# Redesigning a minibinder against a bacterial short-chain dehydrogenase

The target is a bacterial NAD(P)-dependent dehydrogenase of the short-subunit alcohol dehydrogenase family, possibly just one domain of the protein.

Target sequence: MNIMKDKVALVTGAASGLGFATARAFAQAGASVVLADWKEQYVNAAAQLLKAEGFEILAIKCDVSDEKEVEQMVEKTVAEKLFSSLFISRRSTHMN

Starting binder, 76 residues: MMSEEEIGKRFAALFIRAARKEAKKRGVSPDELKSRLKRALLQSRDPEADLNIILAGMSEEALRAFREEAERILNQ

Predicted complex (target, then binder):
């Protein structure tokens, strides 16, 4: 059930019903999930729900029409989630 | 406003730029980062070489543009 282990899922529109369901499915499959939405209060609430289920979640307020906010979202996603996943391979993984 | 192709290209440039900036902070060589990004972003003949990031909500067109632009940046 961890087919998405070591993957990072960036979900925009994550405060919507469809976006939230998508994010939860990725988290259930083992991914670290970044929730992005311009509705800051709603995306933070969504993140709290998924964190309460034990999932690894990062919430980012982001207006995708604002170029600087998108850049900041990507930088935060990379720094906090993606960069380590690029190098996740200790000395032996059972499925190299 | 933006086409799916433009969205994909923009995200590729943003992710690679962010990864290079972070690698510099952490002292990871540009060559090692390039190798890891190519494996993570472009595709491998190996089934286990999946993308390390999933861009949920991107169309197939945007994802194709993302991969094409990432390849262009990393190879040029």
């Amino acid at each position: 059930m961890n087919i998405m282990k070591d993957k990072v899922a960036l979900v925009t529109g994550a405060a919507s019903g469809l976006g939230f369901a998508t994010a939860r499915a990725f988290a259930q499959a083992g991914a670290s999930v970044v929730l992005a939405d311009w509705k800051e209060q709603y995306v933070n609430a969504a993140a709290q729900l998924l964190k309460a289920e034990g999932f690894e979640i990062l919430a980012i307020k982001c207006d995708v029409s604002d170029e600087k906010e998108v850049e900041q979202m990507v930088e935060k996603t990379v720094a906090e989630k993606l960069f380590s996943s690029l190098f996740i391979s200790r000395r032996s993984t059972h499925m190299n | 406003m933006m086409s799916e192709e433009e969205i994909g290209k923009r995200f590729a440039a943003l992710f690679i730029r962010a990864a290079r900036k972070e690698a510099k902070k952490r002292g990871v060589s540009p060559d090692e980062l390039k190798s890891r990004l190519k494996r993570a972003l472009l595709q491998s003949r190996d089934p286990e070489a999946d993308l390390n990031i999933i861009l949920a909500g991107m169309s197939e067109e945007a994802l194709r543009a993302f991969r094409e632009e990432a390849e262009r940046i990393l190879n040029q």

The binder's first helix lies along the target's helical surface from E67 to F83, and its second helix meets the target's L86 and F87. Binder residues 52 to 56 form a short strand with flanking loop residues, pairing with the backbone of the target's V8 and L10.

All structures and binding outcomes here are computational predictions, and none comes from an assay. Each variant is compared with the parent sequence, meaning the best design up to that point.

## A18E/E22L

With A18E/E22L, both in the first helix, predicted binding is weaker. The binder's A18 sat against the target's E75 and V78, and glutamate here puts a negative charge beside E75, which also loses its salt bridge to the binder's K21. L22 adds a contact with the target's V78. Repulsion is a plausible cause, though the substitutions are not tested separately.

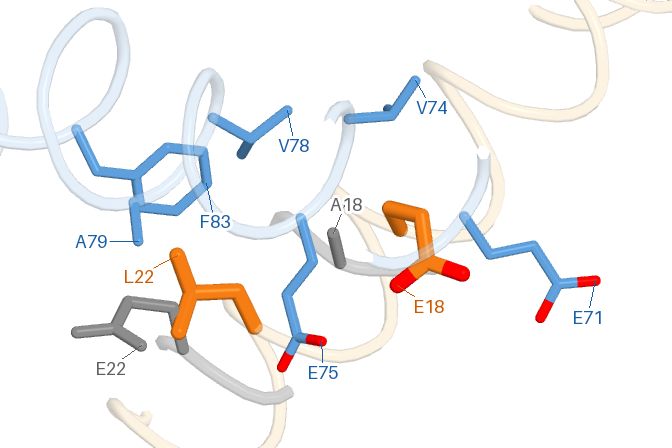
A18E/E22L near the target's E75, V78 and F83, with old side chains in gray, new ones in orange and target residues in blue. Throughout, dashed lines are the polar contacts of just the one model drawn; the discussion ignores those that don't recur across predictions.

## N52D

N52D, just before the binder's strand, underperforms in silico. Aspartate keeps the backbone pairing with the target's V8 and forms a salt bridge with K7, but gives up asparagine's hydrogen bond to the S85 backbone. The binder's L51 also loses its hydrogen bond to K7. The new charge pair evidently does not compensate.

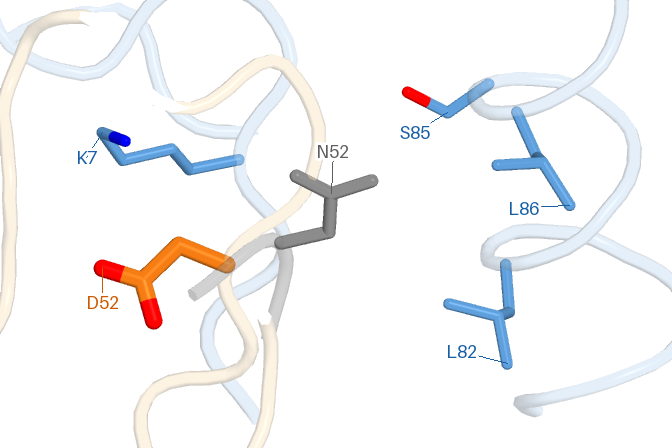
N52D with the target's K7, L82, S85 and L86.

## R26M/A56V

Computed binding goes down with R26M/A56V. At the end of the first helix, methionine still rests on the target's F83 but cannot make arginine's hydrogen bond to the A79 backbone. Beyond the strand, V56 reaches the target's T12, T22 and F26, while the binder's L51 and I54 lose contacts with K7. Either substitution could be responsible.

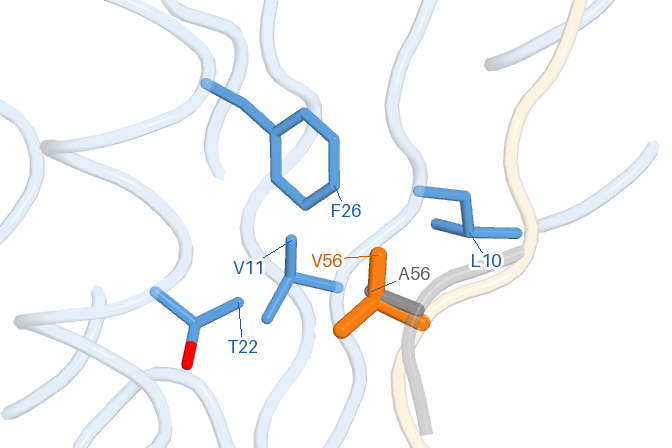
A56V among the target's L10, V11, T22 and F26.

## A40I

A40I, in the second helix, also weakens predicted binding. Alanine only grazed the target's L86, and isoleucine sits firmly against it. However, the binder's A23 and V28 leave the target's F83, and R26 loses its backbone hydrogen bond to the target. The extra bulk may disturb how the neighboring helix is seated.

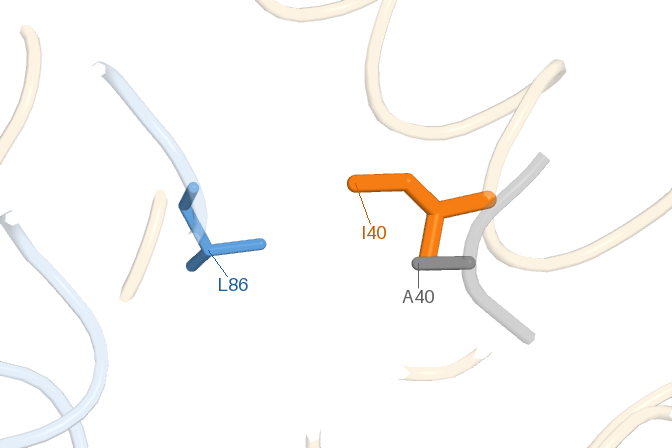
A40I beside the target's L86.

## I54Q

Computed binding falls sharply with I54Q. In the binder's strand, isoleucine nestled among the target's M4, K7, A9 and F26, its backbone paired with V8 and L10. Glutamine pairs with L10 and T12 instead, and the whole binder shifts. A hydrophobic side chain here probably helps hold the strand in register.

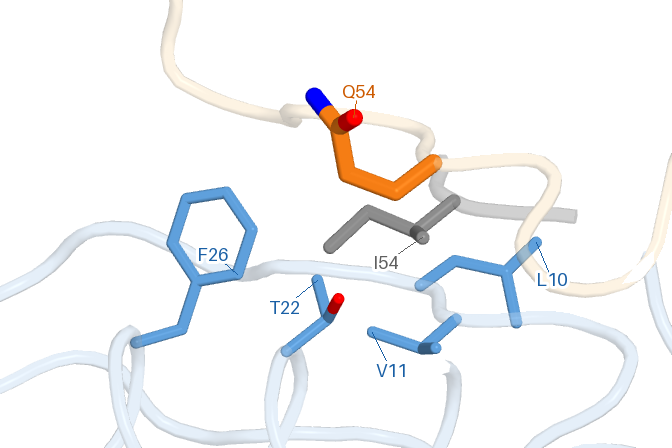
I54Q with the target's L10, V11, T22 and F26, the old binder overlaid on the new pose.

## R36D/I53P

R36D/I53P underperforms badly in silico, leaving no reliable placement for the binder. In the parent sequence, R36 of the second helix lies on the target's F87, and I53 of the strand contacts the target's V8 and L82. Proline lacks a backbone NH and fits strands poorly, making it the likelier culprit, although aspartate may contribute.

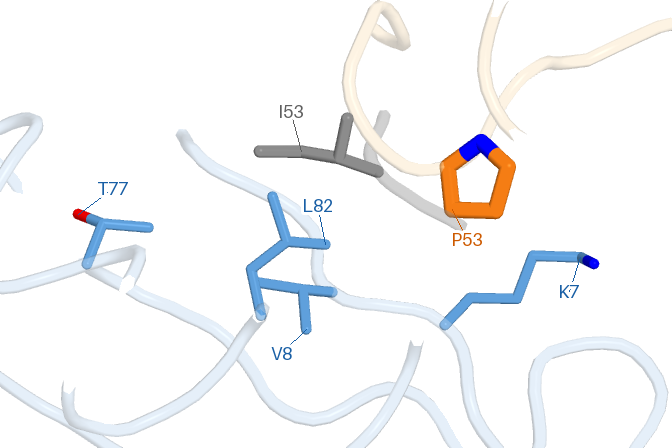
I53P overlaid on the earlier design's pose, with the target's K7, V8, T77 and L82.

## R39W/N52G

Predicted binding is stronger with R39W/N52G, which becomes the parent sequence. Position 39, in the second helix, makes no lasting target contact with either side chain. G52 keeps the backbone pairing with the target's V8 but drops the hydrogen bond to S85, so losing that bond is unlikely to explain the aspartate result by itself. Glycine may ease the turn into the strand, but the contacts do not account for the gain.

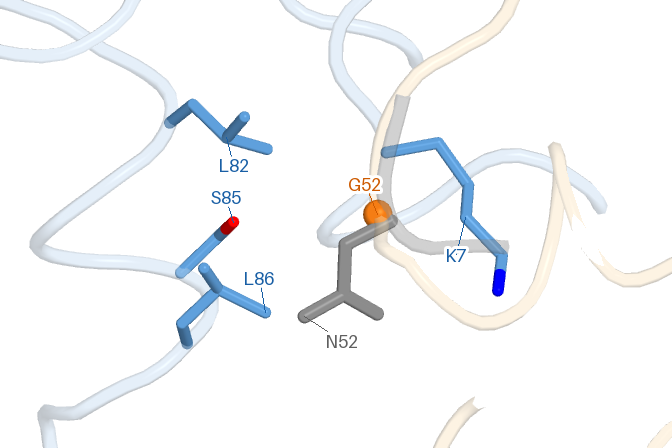
N52G near the target's K7, L82, S85 and L86.

## A19F/R45Q

A19F/R45Q outperforms the parent sequence in silico, and both substitutions are kept. In the first helix, A19 hardly reached the target's V78 and F83, whereas phenylalanine lies against V78, L82, F83 and L86. Loop position 45 has no consistent target contact before or after. Filling that hydrophobic patch is the likely benefit, though F19 is not tested alone.

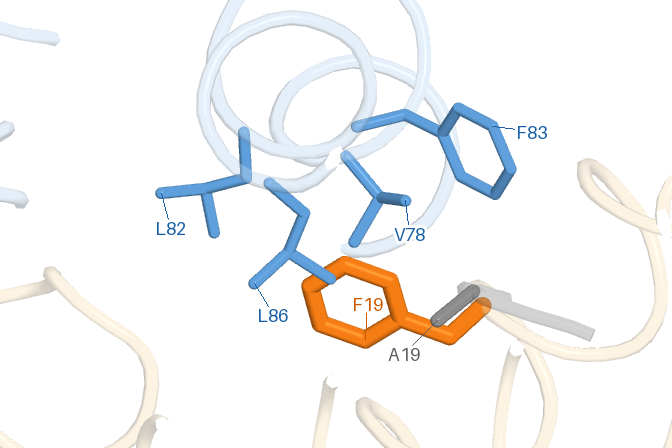
A19F with the target's V78, L82, F83 and L86.

## R10F/R36E

R10F/R36E leaves computed binding about the same and is not carried forward. In the first helix, F10 still touches the target's E67 but cannot form arginine's salt bridge. E36 trades a hydrogen bond to the target's L86 backbone for a salt bridge with R90, while staying on F87. The effects may cancel, or each may be small.

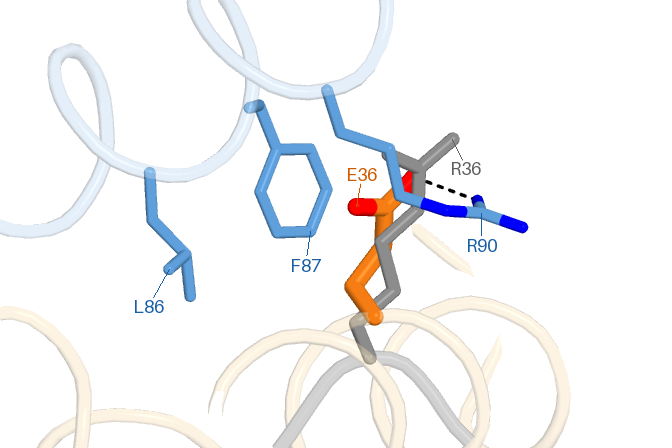
R36E near the target's L86, F87 and R90.

## F19L/L42E/A49V/I54V

Predicted binding is much weaker with F19L/L42E/A49V/I54V, and the binder shifts. L19 contacts the target's V74 and L82, giving up V78, F83 and L86. V54 loses the backbone pairing and only skims the target's L10. Position 42 still has no stable target contact, and V49 brushes the target's M4 and K7. Shrinking the hydrophobic side chains at 19 and 54 looks costly, but the blame cannot be divided.

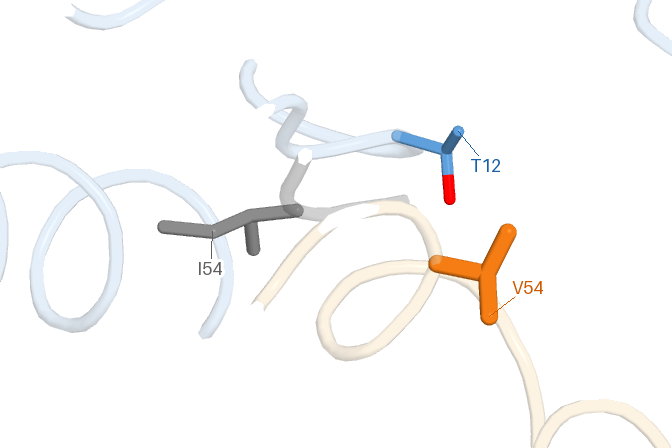
I54V with the target's T12, the old binder overlaid on the new pose.

## A49I

A49I alone sends computed binding far down. This loop position makes only glancing contact with the target's K7 as either residue, yet the binder moves: its first helix slides toward the target's V64 and S65 and loses contacts with E71 and V74. The loop may not accommodate a branched side chain, in which case A49V could have hurt the previous variant too.

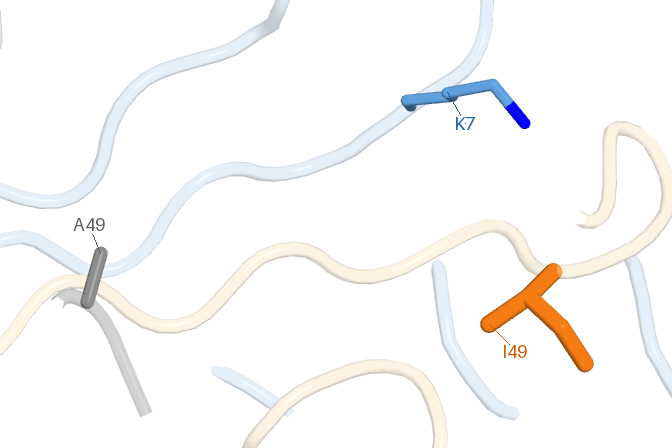
A49I beside the target's K7, the old binder overlaid on the new pose.

## F11Y/E22Y/V28M/G52M

F11Y/E22Y/V28M/G52M performs far below the parent sequence in silico, with no dependable bound arrangement. The binder's F11 contacted the target's V70 and V74, E22 lay on A79 and F83, V28 on F83 and F87, and G52 paired with V8. Every replacement is larger, so crowding is possible, but no individual cause can be identified.

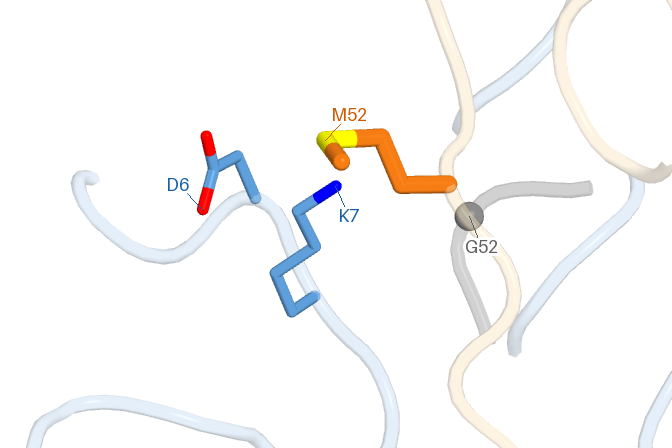
G52M overlaid on the earlier design's pose, with the target's D6 and K7.

## F15L/R36Q

With F15L/R36Q, predicted binding is far weaker and the binder docks differently. F15, in the middle of the first helix, covered the target's V74, V78 and L82, while leucine only brushes L10, V70, M73 and V74. Q36 leaves the target's L86 and F87 and grazes L82. Since a variant with E36 held its ground, losing the phenylalanine is the stronger suspect.

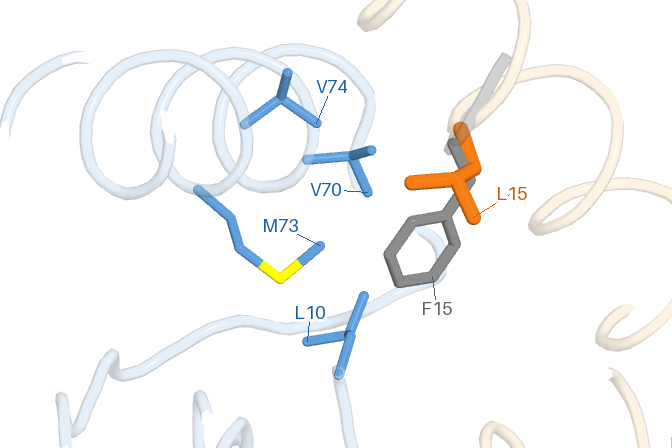
F15L with the target's L10, V70, M73 and V74, the old binder overlaid on the new pose.

## D50P

Computed binding goes up with D50P, which joins the parent sequence. D50 formed a salt bridge with the target's K7 in the starting design, but by this stage it has no persistent target contact, and neither does proline. The contacts offer no explanation. Proline may stiffen the loop leading into the strand.

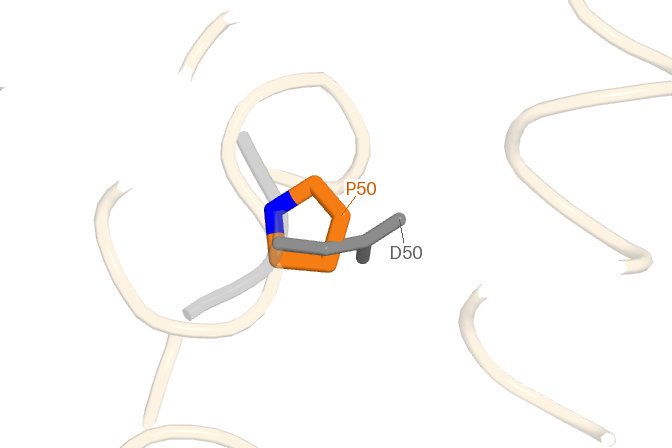
D50P, with no target residue close enough to be drawn.

## L14Y/A23E

L14Y/A23E, both in the first helix, makes predicted binding much weaker, and the binder has no trustworthy position on the target. Its L14 fitted against the target's E71 and V74, and A23 against F83. Tyrosine may be too bulky for the first spot, and a charged glutamate may suit the second poorly.

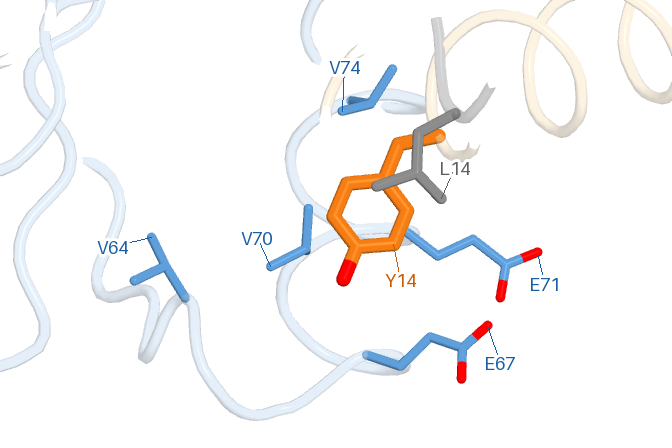
L14Y with the target's V64, E67, V70, E71 and V74.

## M1P/F11M/A13R/L51F

M1P/F11M/A13R/L51F outperforms the parent sequence in silico and is kept. The binder's N-terminal residue and helix position 13 make no sustained target contact, before or after. M11 touches the target's V70 and V74 more lightly than phenylalanine did, and loop position 51 still only skims the target's L82. These contacts do not explain the improvement, which could arise within the binder itself.

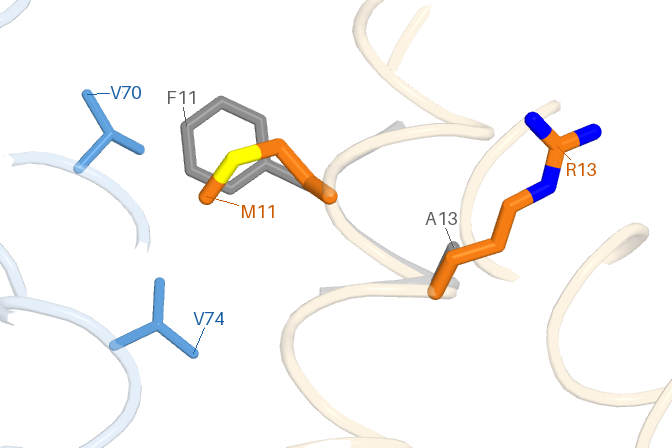
F11M and A13R with the target's V70 and V74.

## The final design

The best design carries M1P/F11M/A13R/A19F/R39W/R45Q/D50P/L51F/N52G. Its predicted binding is far stronger than that of the starting binder, and its interface is modelled with confidence.

Final sequence: PMSEEEIGKRMARLFIRAFRKEAKKRGVSPDELKSRLKWALLQSQDPEAPFGIILAGMSEEALRAFREEAERILNQ

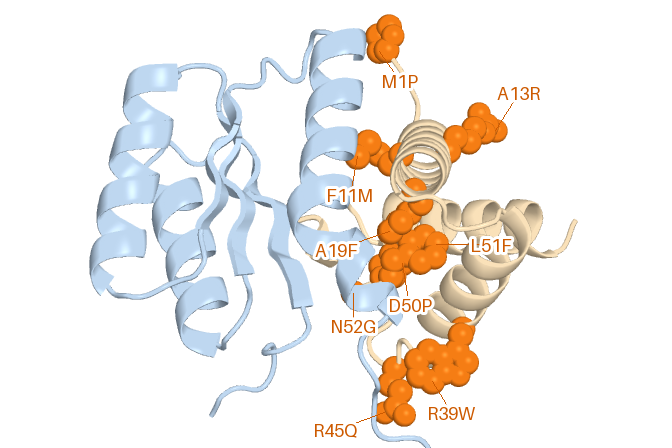
The final complex, with the target in pale blue, the binder in pale orange and side chains that differ from the start as orange spheres.

## What this target wants from a binder

The predictions favor hydrophobic coverage of the target's V74, V78, L82, F83 and L86. The binder supplies it with large aromatics at F15 and F19, flanked by L14 and the small A18 and A23. Position 11 can take methionine as well as phenylalanine.

They also favor a strand paired with the target's V8 and L10, with isoleucine at binder positions 53 and 54. I54 has the most direct support, since changing it alone to glutamine is very costly. The best loop leading into this strand has alanine at 49, proline at 50 and glycine at 52.

At the rim, the best model pairs the binder's R10, R17 and K21 with the target's E67, E71 and E75, while binder R26 and R36 hydrogen bond to the backbone of target A79 and L86. Positions 10 and 36 appear to allow some freedom.

The computed results argue against isoleucine at binder positions 40 and 49, aspartate at 52 and glutamine at 54. Combined substitutions suggest, less firmly, avoiding negative charge beside the target's E75, proline in the strand, and smaller residues at 15 and 19. A new local contact can come at the expense of others, so the predictions favor substitutions that keep both helix and strand seated.